# Side-chain requirements of a minibinder against a staphylococcal Nudix protein

The target is a Nudix hydrolase domain-containing protein from *Staphylococcus*.

Target sequence: MITNDQFNNKIEMQFTNPDDQANGEHVLAIPLYQGKYILTNHKKRGIEFPGGKIEKNETSENAIKRELFEETGAIVQDMQYIAQYTVYHPNGKRWFTKDVFAVNVKKIESKQDYLETNGPVIVHTLDAIDEHEKSYLLTDEVILKCAERVNQLGLYQ

Starting minibinder sequence: GLTAAMLAAMTIEEIAQLLRRMLRQLRRVMQRIKAARRRGEEPAPADLTRSGQLKNEIAYTFDPYGEDLAAYPELDAERLRILQ

The two are predicted to dock like this:
């Protein structure tokens, strides 16, 4: 799909095929625990799905495990690569790519420090989150389409 | 509203001035919200909506893609003080 985010950046997204390999520059986790979404409350942006930049010599899968634990305390059981999207710079140049994973969470550990976030937020539906608490990232069409895809595939319900 | 193209066209100082204006607006809204809560009242729905809009525009202006790249540390500290 081709769309724009709420700030008029061009976004191109594809859902993956079973044989596709993750090769993006950033990761986004759609984590599920006992049928509930696990989000994080970012100190600057508000409530959003966990994610971040893939580090040097790190796989997308390991970046998901690291970011999810850092931001929420969630421990990954398994995951599935479901989508990749590209964000374009306003000058038309490709900016970065983001690999999207549905994540099955085994357990959530309590932590003293969640670094850039205030820790996990657990909800049955995204509509349970007050609009004024949502990160702008959580409100973008591409992110909502990815969450919808996880539901359509019945993943980790 | 604010776009990535508008930000890309602005200087560092112009972005800082934009952030200062938005932070003043956020402070005024948060003062009303906090005052209502101190009285044991629910904040006005319009104030909750405006605070959310301002929070998101400010966060985007600091870090348009959630890469957590803070270029304006003194202004980010002021934002945190307003939200406390």
């Amino acid at each position: 799909m081709i769309t724009n985010d709420q700030f008029n950046n061009k976004i191109e997204m594809q859902f993956t095929n079973p044989d596709d390999q993750a090769n993006g520059e950033h990761v986004l986790a759609i984590p599920l625990y006992q049928g509930k979404y696990i989000l994080t409350n970012h100190k600057k942006r508000g409530i959003e799905f966990p994610g971040g930049k893939i580090e040097k010599n790190e796989t997308s899968e390991n970046a998901i495990k690291r970011e999810l634990f850092e931001e929420t305390g969630a421990i990954v059981q398994d995951m599935q690569y479901i989508a990749q999207y590209t964000v374009y710079h306003p000058n038309g140049k490709r900016w970065f790519t983001k690999d999207v994973f549905a994540v099955n969470v085994k357990k959530i550990e309590s932590k003293q420090d969640y670094l850039e976030t205030n820790g996990p937020v657990i909800v049955h539906t995204l509509d349970a989150i007050d609009e004024h608490e949502k990160s702008y990232l959580l409100t973008d069409e591409v992110i909502l389409k990815c969450a919808e895809r996880v539901n359509q595939l019945g993943l980790y319900q | 509203g604010l776009t990535a193209a508008m930000l890309a066209a602005m200087t560092i100082e112009e972005i800082a001035q934009l952030l200062r204006r938005m932070l003043r607006q956020l402070r005024r809204v948060m003062q009303r919200i906090k005052a209502a809560r101190r009285r044991g009242e629910e904040p006005a729905p319009a104030d909750l909506t405006r605070s959310g809009q301002l929070k998101n525009e400010i966060a985007y202006t600091f870090d348009p893609y959630g890469e957590d790249l803070a270029a304006y540390p003194e202004l980010d500290a002021e934002r945190l003080r307003i939200l406390q």

All structures and outcomes described here are computed predictions, not measurements.

## The N-terminal region and the contacts at target Y136 and K44

Trial 1 makes the substitution A5D in binder helix 1, where alanine only grazes target P90. With A5D installed, the design is predicted to be a superior binder, and it becomes the baseline, the design on which further trials build. The aspartate remains marginal to the interface. Elsewhere, binder K55 gains a hydrogen bond to the backbone of target H132, while binder N56 loses one to target K134. The contacts do not clearly explain the gain.

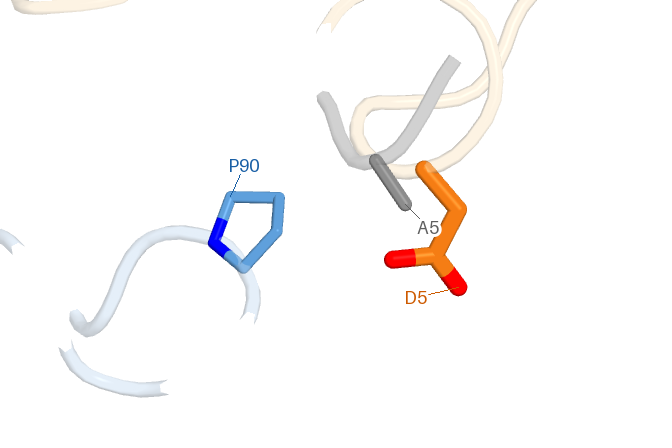
A5D beside target P90, with the old side chain in gray, the new one in orange and the target in blue. Throughout, dashed lines are the polar contacts of just the one model drawn; the description keeps to bonds found in a majority of the models.

Trial 2 combines A8V/N56P/R79K. Binder A8 rests on target P90; N56, in helix 3, lies against target Y136 and hydrogen-bonds to its backbone; and R79, in helix 4, lies against target K44. The predicted effect on binding is strongly unfavorable. No reliable bound arrangement emerges. Proline is a plausible cause, since it disrupts helices and lacks the amide side chain of asparagine, but its effect is not isolated.

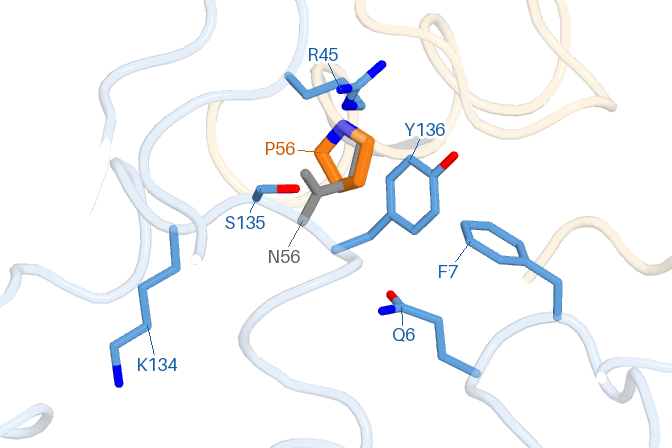
N56P laid onto the baseline pose, near target R45, K134, S135 and Y136.

Trial 3, A8D/R79F, again changes the alanine on target P90 and the arginine on target K44. In the prediction, the pair seems to hurt binding severely. The binder cannot be placed with confidence. A carboxylate pressed against a proline ring could lose its hydration without finding a partner, although this trial alone cannot apportion the blame.

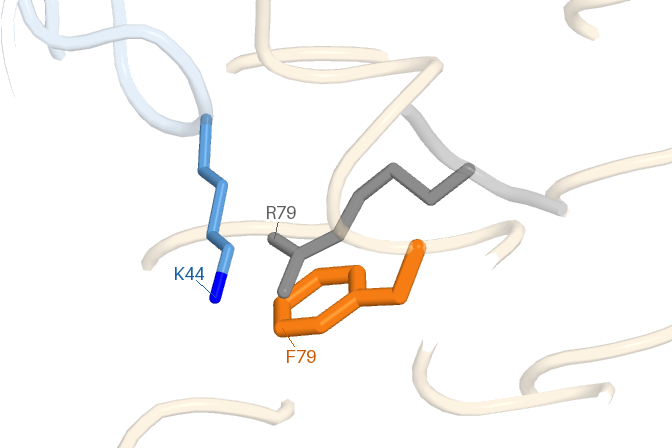
R79F laid onto the baseline pose, beside target K44.

Trial 4 introduces T3F in the binder's N-terminal loop, where threonine makes glancing contact with target F7. The binder carrying T3F is predicted to fall far short of the baseline. The complex is again too uncertain to read. There may be no room for an aromatic ring here, but there are no contacts to confirm this.

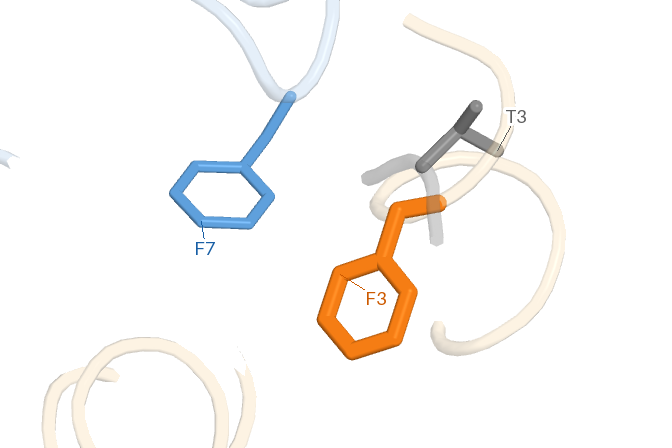
T3F laid onto the baseline pose, next to target F7.

Trial 5 makes K55R/E57A/R79F. In binder helix 3, K55 hydrogen-bonds to the backbone of target H132 and E57 skims target F7, while binder R79 sits against the similarly charged target K44. In silico, the combination should raise affinity, and all three substitutions join A5D in the baseline.

Binder R55 now hydrogen-bonds to the backbones of target K44, R45, H132 and K134, F79 keeps the packing on target K44, and A57 has no persistent partner. The guanidinium group probably suits this site because it can donate to several carbonyls at once. Phenylalanine may help by covering the aliphatic part of the lysine without repelling its charge. Neither can be credited alone, but the presence of R79F in an improved design points suspicion in trial 3 toward A8D.

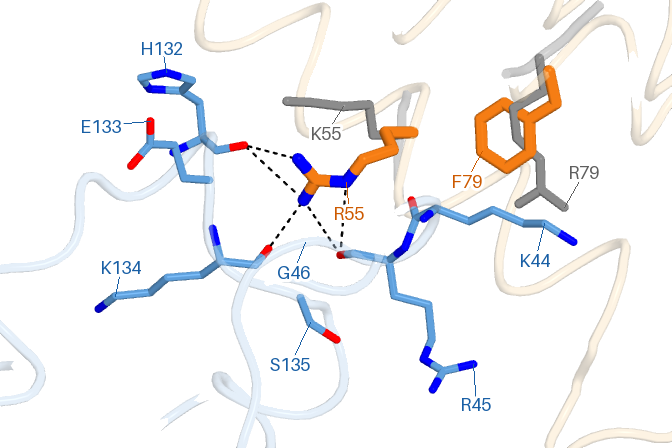
K55R and R79F with target K44, R45, G46 and the stretch from H132 to S135.

## Helix 3 and the target's aromatic residues

Trial 6 tests Y60N/L80M. Binder Y60 lies against target F7 and Y136 and hydrogen-bonds to target N9, while binder L80 contacts target K44. With this pair installed, the design is expected to be a far inferior binder. Binder N60 still touches both aromatic residues but loses the hydrogen bond, and M80 adds contact with target K43. A salt bridge from binder E67 to target R94 also disappears. Asparagine is probably too short to replace tyrosine, though methionine may share responsibility.

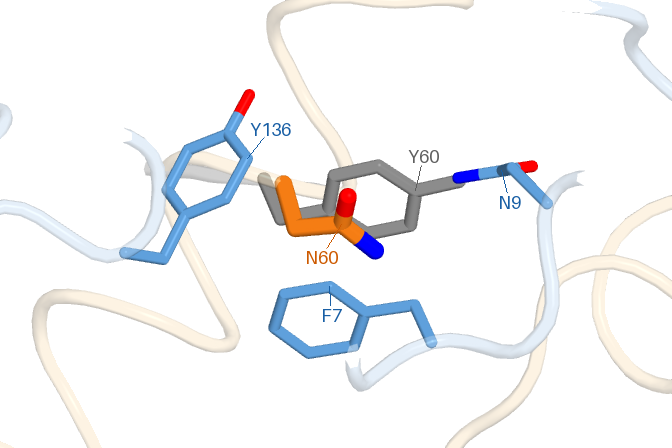
Y60N among target F7, N9 and Y136.

Trial 7 makes Y60I alone, replacing the same tyrosine that meets target F7, N9 and Y136. Its computed effect on binding is unfavorable. Isoleucine preserves contact with both target rings but cannot hydrogen-bond to target N9, and the salt bridge to target R94 is again lost. Hydrophobic contact alone therefore appears insufficient at this position.

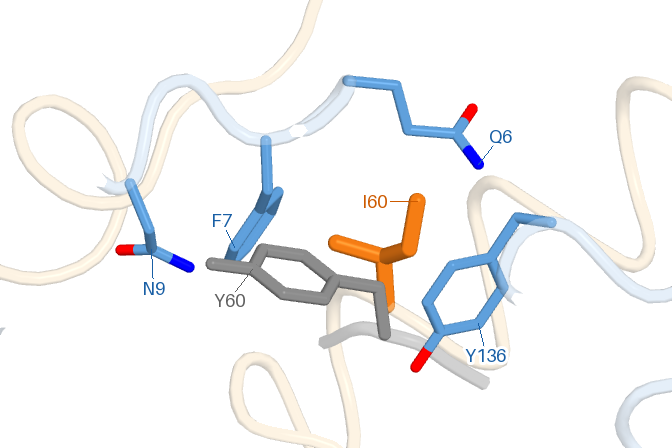
Y60I with target Q6, F7, N9 and Y136.

Trial 8 introduces I12P/P64K. Binder I12, in helix 2, has no lasting contact with the target, and P64, in helix 3, only brushes target H89. As modelled, the pair seems to help binding, and both substitutions pass into the baseline.

Binder P12 still lacks a steady partner, whereas K64 lies against target W95 and F96. Binder A59 and D63 also gain contact with target Y136, the latter with a hydrogen bond. The long methylene chain of lysine suits aromatic surfaces, and removing a proline may let helix 3 settle more closely. An indirect contribution from I12P cannot be excluded.

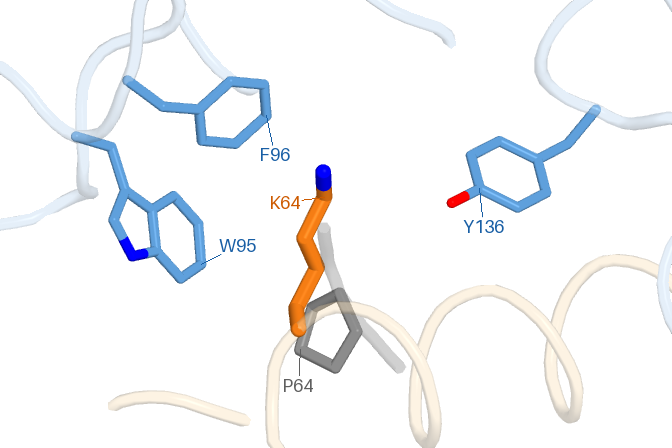
P64K with target W95, F96 and Y136.

## The target's P90 loop and the face of binder helices 3 and 4

Trial 9 applies A8V alone to the helix 1 alanine that rests on target P90. The binder carrying A8V roughly matches the baseline in predicted binding, and the substitution is not retained. Valine makes the same contact and adds none. Its tolerance here suggests that it is not the main problem in trial 2, although the baseline differs.

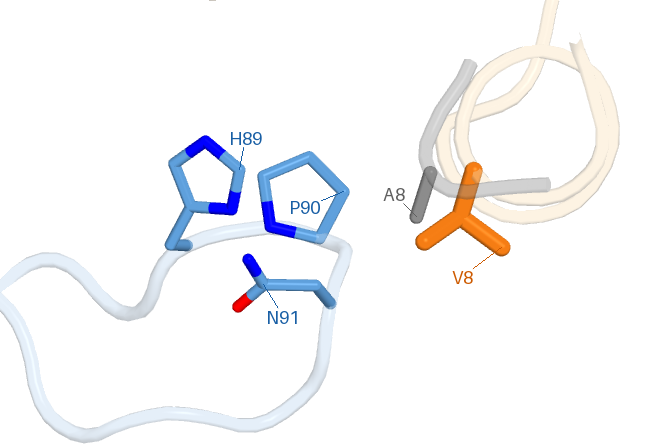
A8V beside target H89, P90 and N91.

Trial 10 combines R37I/Y60L/F79L. Binder R37, in helix 2, scarcely reaches target H132; Y60 engages target F7, N9 and Y136; and F79 covers target K44. In silico, these substitutions should lower affinity sharply. The binder adopts a different pose, in which neither new leucine holds a stable contact and I37 just reaches target P18 and L153. Removing two aromatic side chains together may undermine the original arrangement, but the three effects cannot be separated.

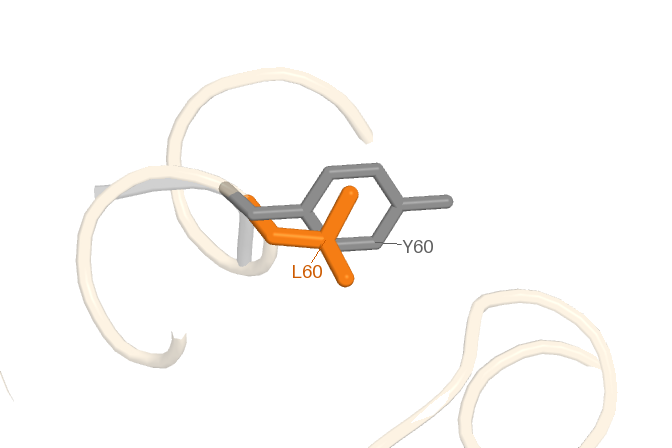
Y60L with the old binder laid onto the new pose, where no target residue is near enough to draw.

Trial 11, D5A, reverts the binder aspartate at the fringe of target N8 and P90. With alanine restored, the design is predicted to be an about equivalent binder, so the baseline keeps D5. Alanine only grazes target P90. Whatever advantage aspartate offers in trial 1 seems dispensable in this background.

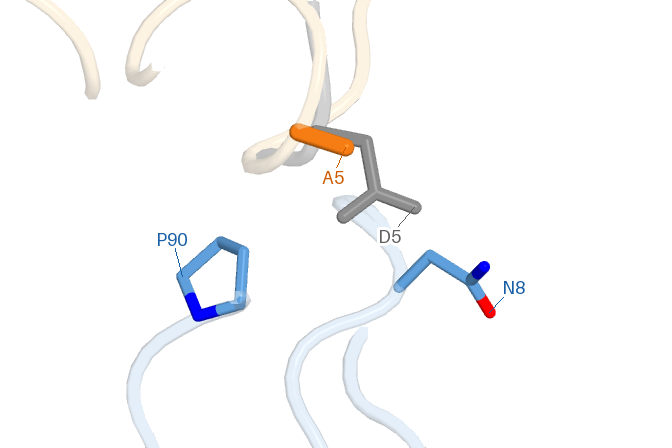
D5A near target N8 and P90.

Trial 12 makes A8L/R55M/N56R. Binder A8 touches target P90, and N56 packs against target Y136 and bonds to its backbone. In the current baseline, binder R55 hydrogen-bonds to the backbones of target H42, K43 and K44. The predicted effect on binding is unfavorable.

Binder L8 extends to target N91, and R56 exchanges the original hydrogen bond for bonds to the backbones of target E131 and K134, plus a salt bridge with E131. Binder M55, however, has no side-chain donor and retains only a faint contact with target K44. Losing the arginine's backbone bonds plausibly outweighs the new contacts, although no substitution is isolated.

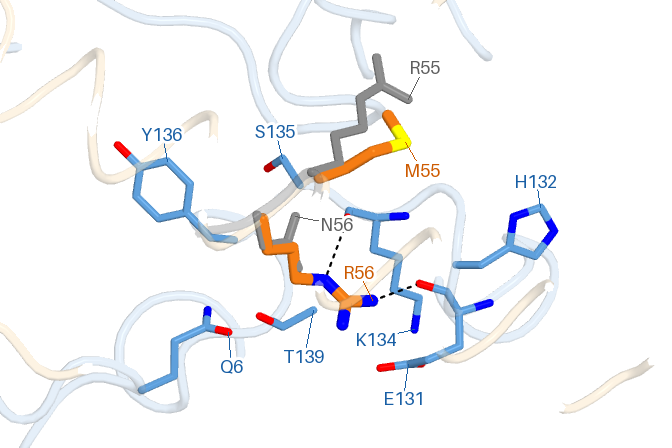
N56R and R55M with target residues including E131, H132, K134, S135 and Y136.

Trial 13, D5E, lengthens the acidic binder residue that lightly touches target N8 and P90. In the prediction, this seems to matter little for binding, and the baseline is unchanged. Glutamate does settle against target P90, but the similar results for alanine, aspartate and glutamate suggest that this position now contributes little.

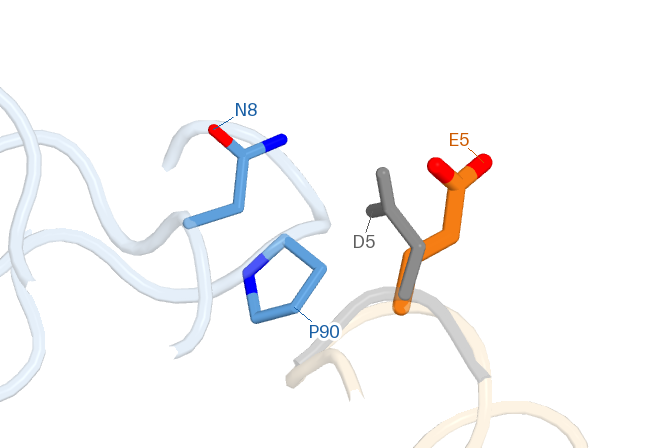
D5E near target N8 and P90.

Trial 14 tests R55W/D76P/F79L. All three binder residues address one target segment: R55 bonds to the backbone from H42 to K44, D76 forms a salt bridge with K44, and F79 lies against that lysine. The binder carrying these substitutions is predicted to underperform the baseline by a wide margin. No dependable complex is obtained. Tryptophan probably cannot reproduce the hydrogen bonding of arginine, while proline removes a complementary charge and may distort helix 4; the individual costs are unknown.

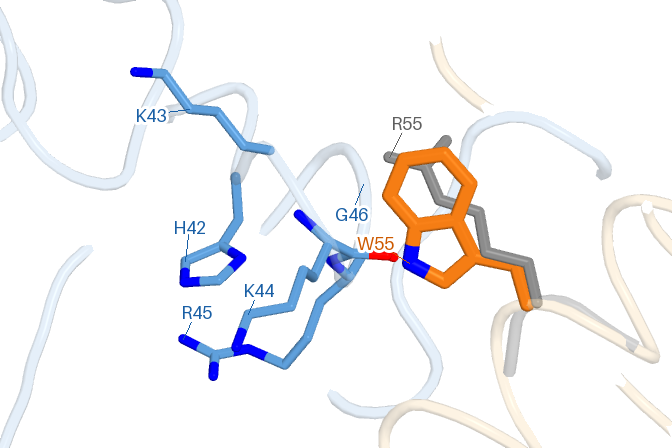
R55W laid onto the baseline pose, beside target residues H42 to G46.

Trial 15 applies Y60K to the binder tyrosine that contacts target F7 and Y136 and bonds to target N9. In silico, Y60K should lower affinity. Lysine touches target Q6, F7 and Y136 but makes no bond to N9. Helix 1 also loses contacts: binder A4 gives up its backbone hydrogen bond with target F7, and both A4 and A8 cease to pack against target P90. Every replacement tried at position 60 loses the bond to target N9, suggesting that the site prefers a rigid ring with a polar tip.

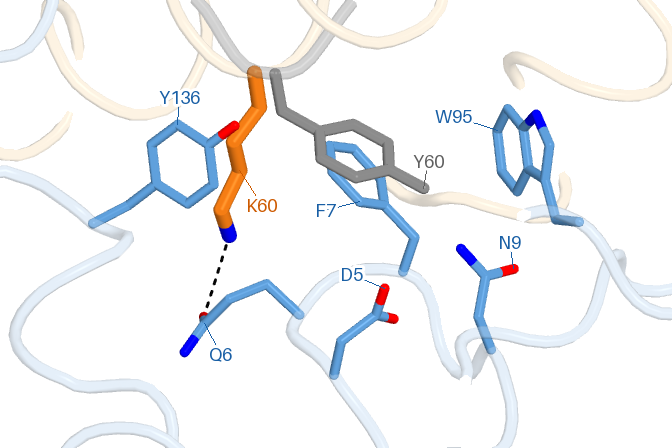
Y60K among target Q6, F7, N9, W95 and Y136.

## The interface as a whole

The best design is the baseline established in trial 8, which carries A5D/I12P/K55R/E57A/P64K/R79F. It is predicted to bind far better than the starting design, and its interface is modelled with confidence.

Final sequence: GLTADMLAAMTPEEIAQLLRRMLRQLRRVMQRIKAARRRGEEPAPADLTRSGQLRNAIAYTFDKYGEDLAAYPELDAEFLRILQ

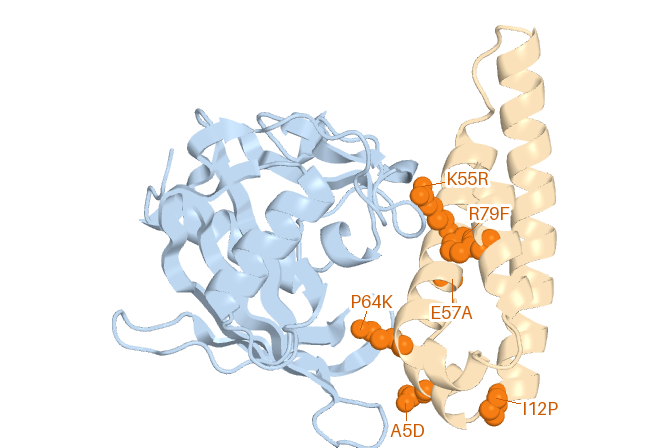
The final complex, with the target in pale blue, the binder in pale orange and side chains that differ from the start as orange spheres.

The predictions favor an interface carried by binder helices 3 and 4. On helix 3, the clearest preference is for tyrosine at position 60, joining target F7, Y136 and N9. Evidence from combined substitutions also favors arginine at 55, donating to the target backbone, and lysine at 64, against target W95 and F96. Binder N56 and D63 hold target Y136, and D63 also pairs with target R45. On helix 4, the favored design surrounds target K44 with an acid at 76 and hydrophobic side chains at 79, 80 and 83.

Helix 1 appears more permissive. Binder A4 bonds through its backbone to target F7, position 5 accepts alanine or either acid, and position 8 accepts alanine or valine. The predictions argue against phenylalanine at position 3 and against replacing binder Y60. Less certainly, because these substitutions occur only in combination, they disfavor aspartate at 8, methionine or tryptophan at 55, and proline at the helical contact positions 56 and 76.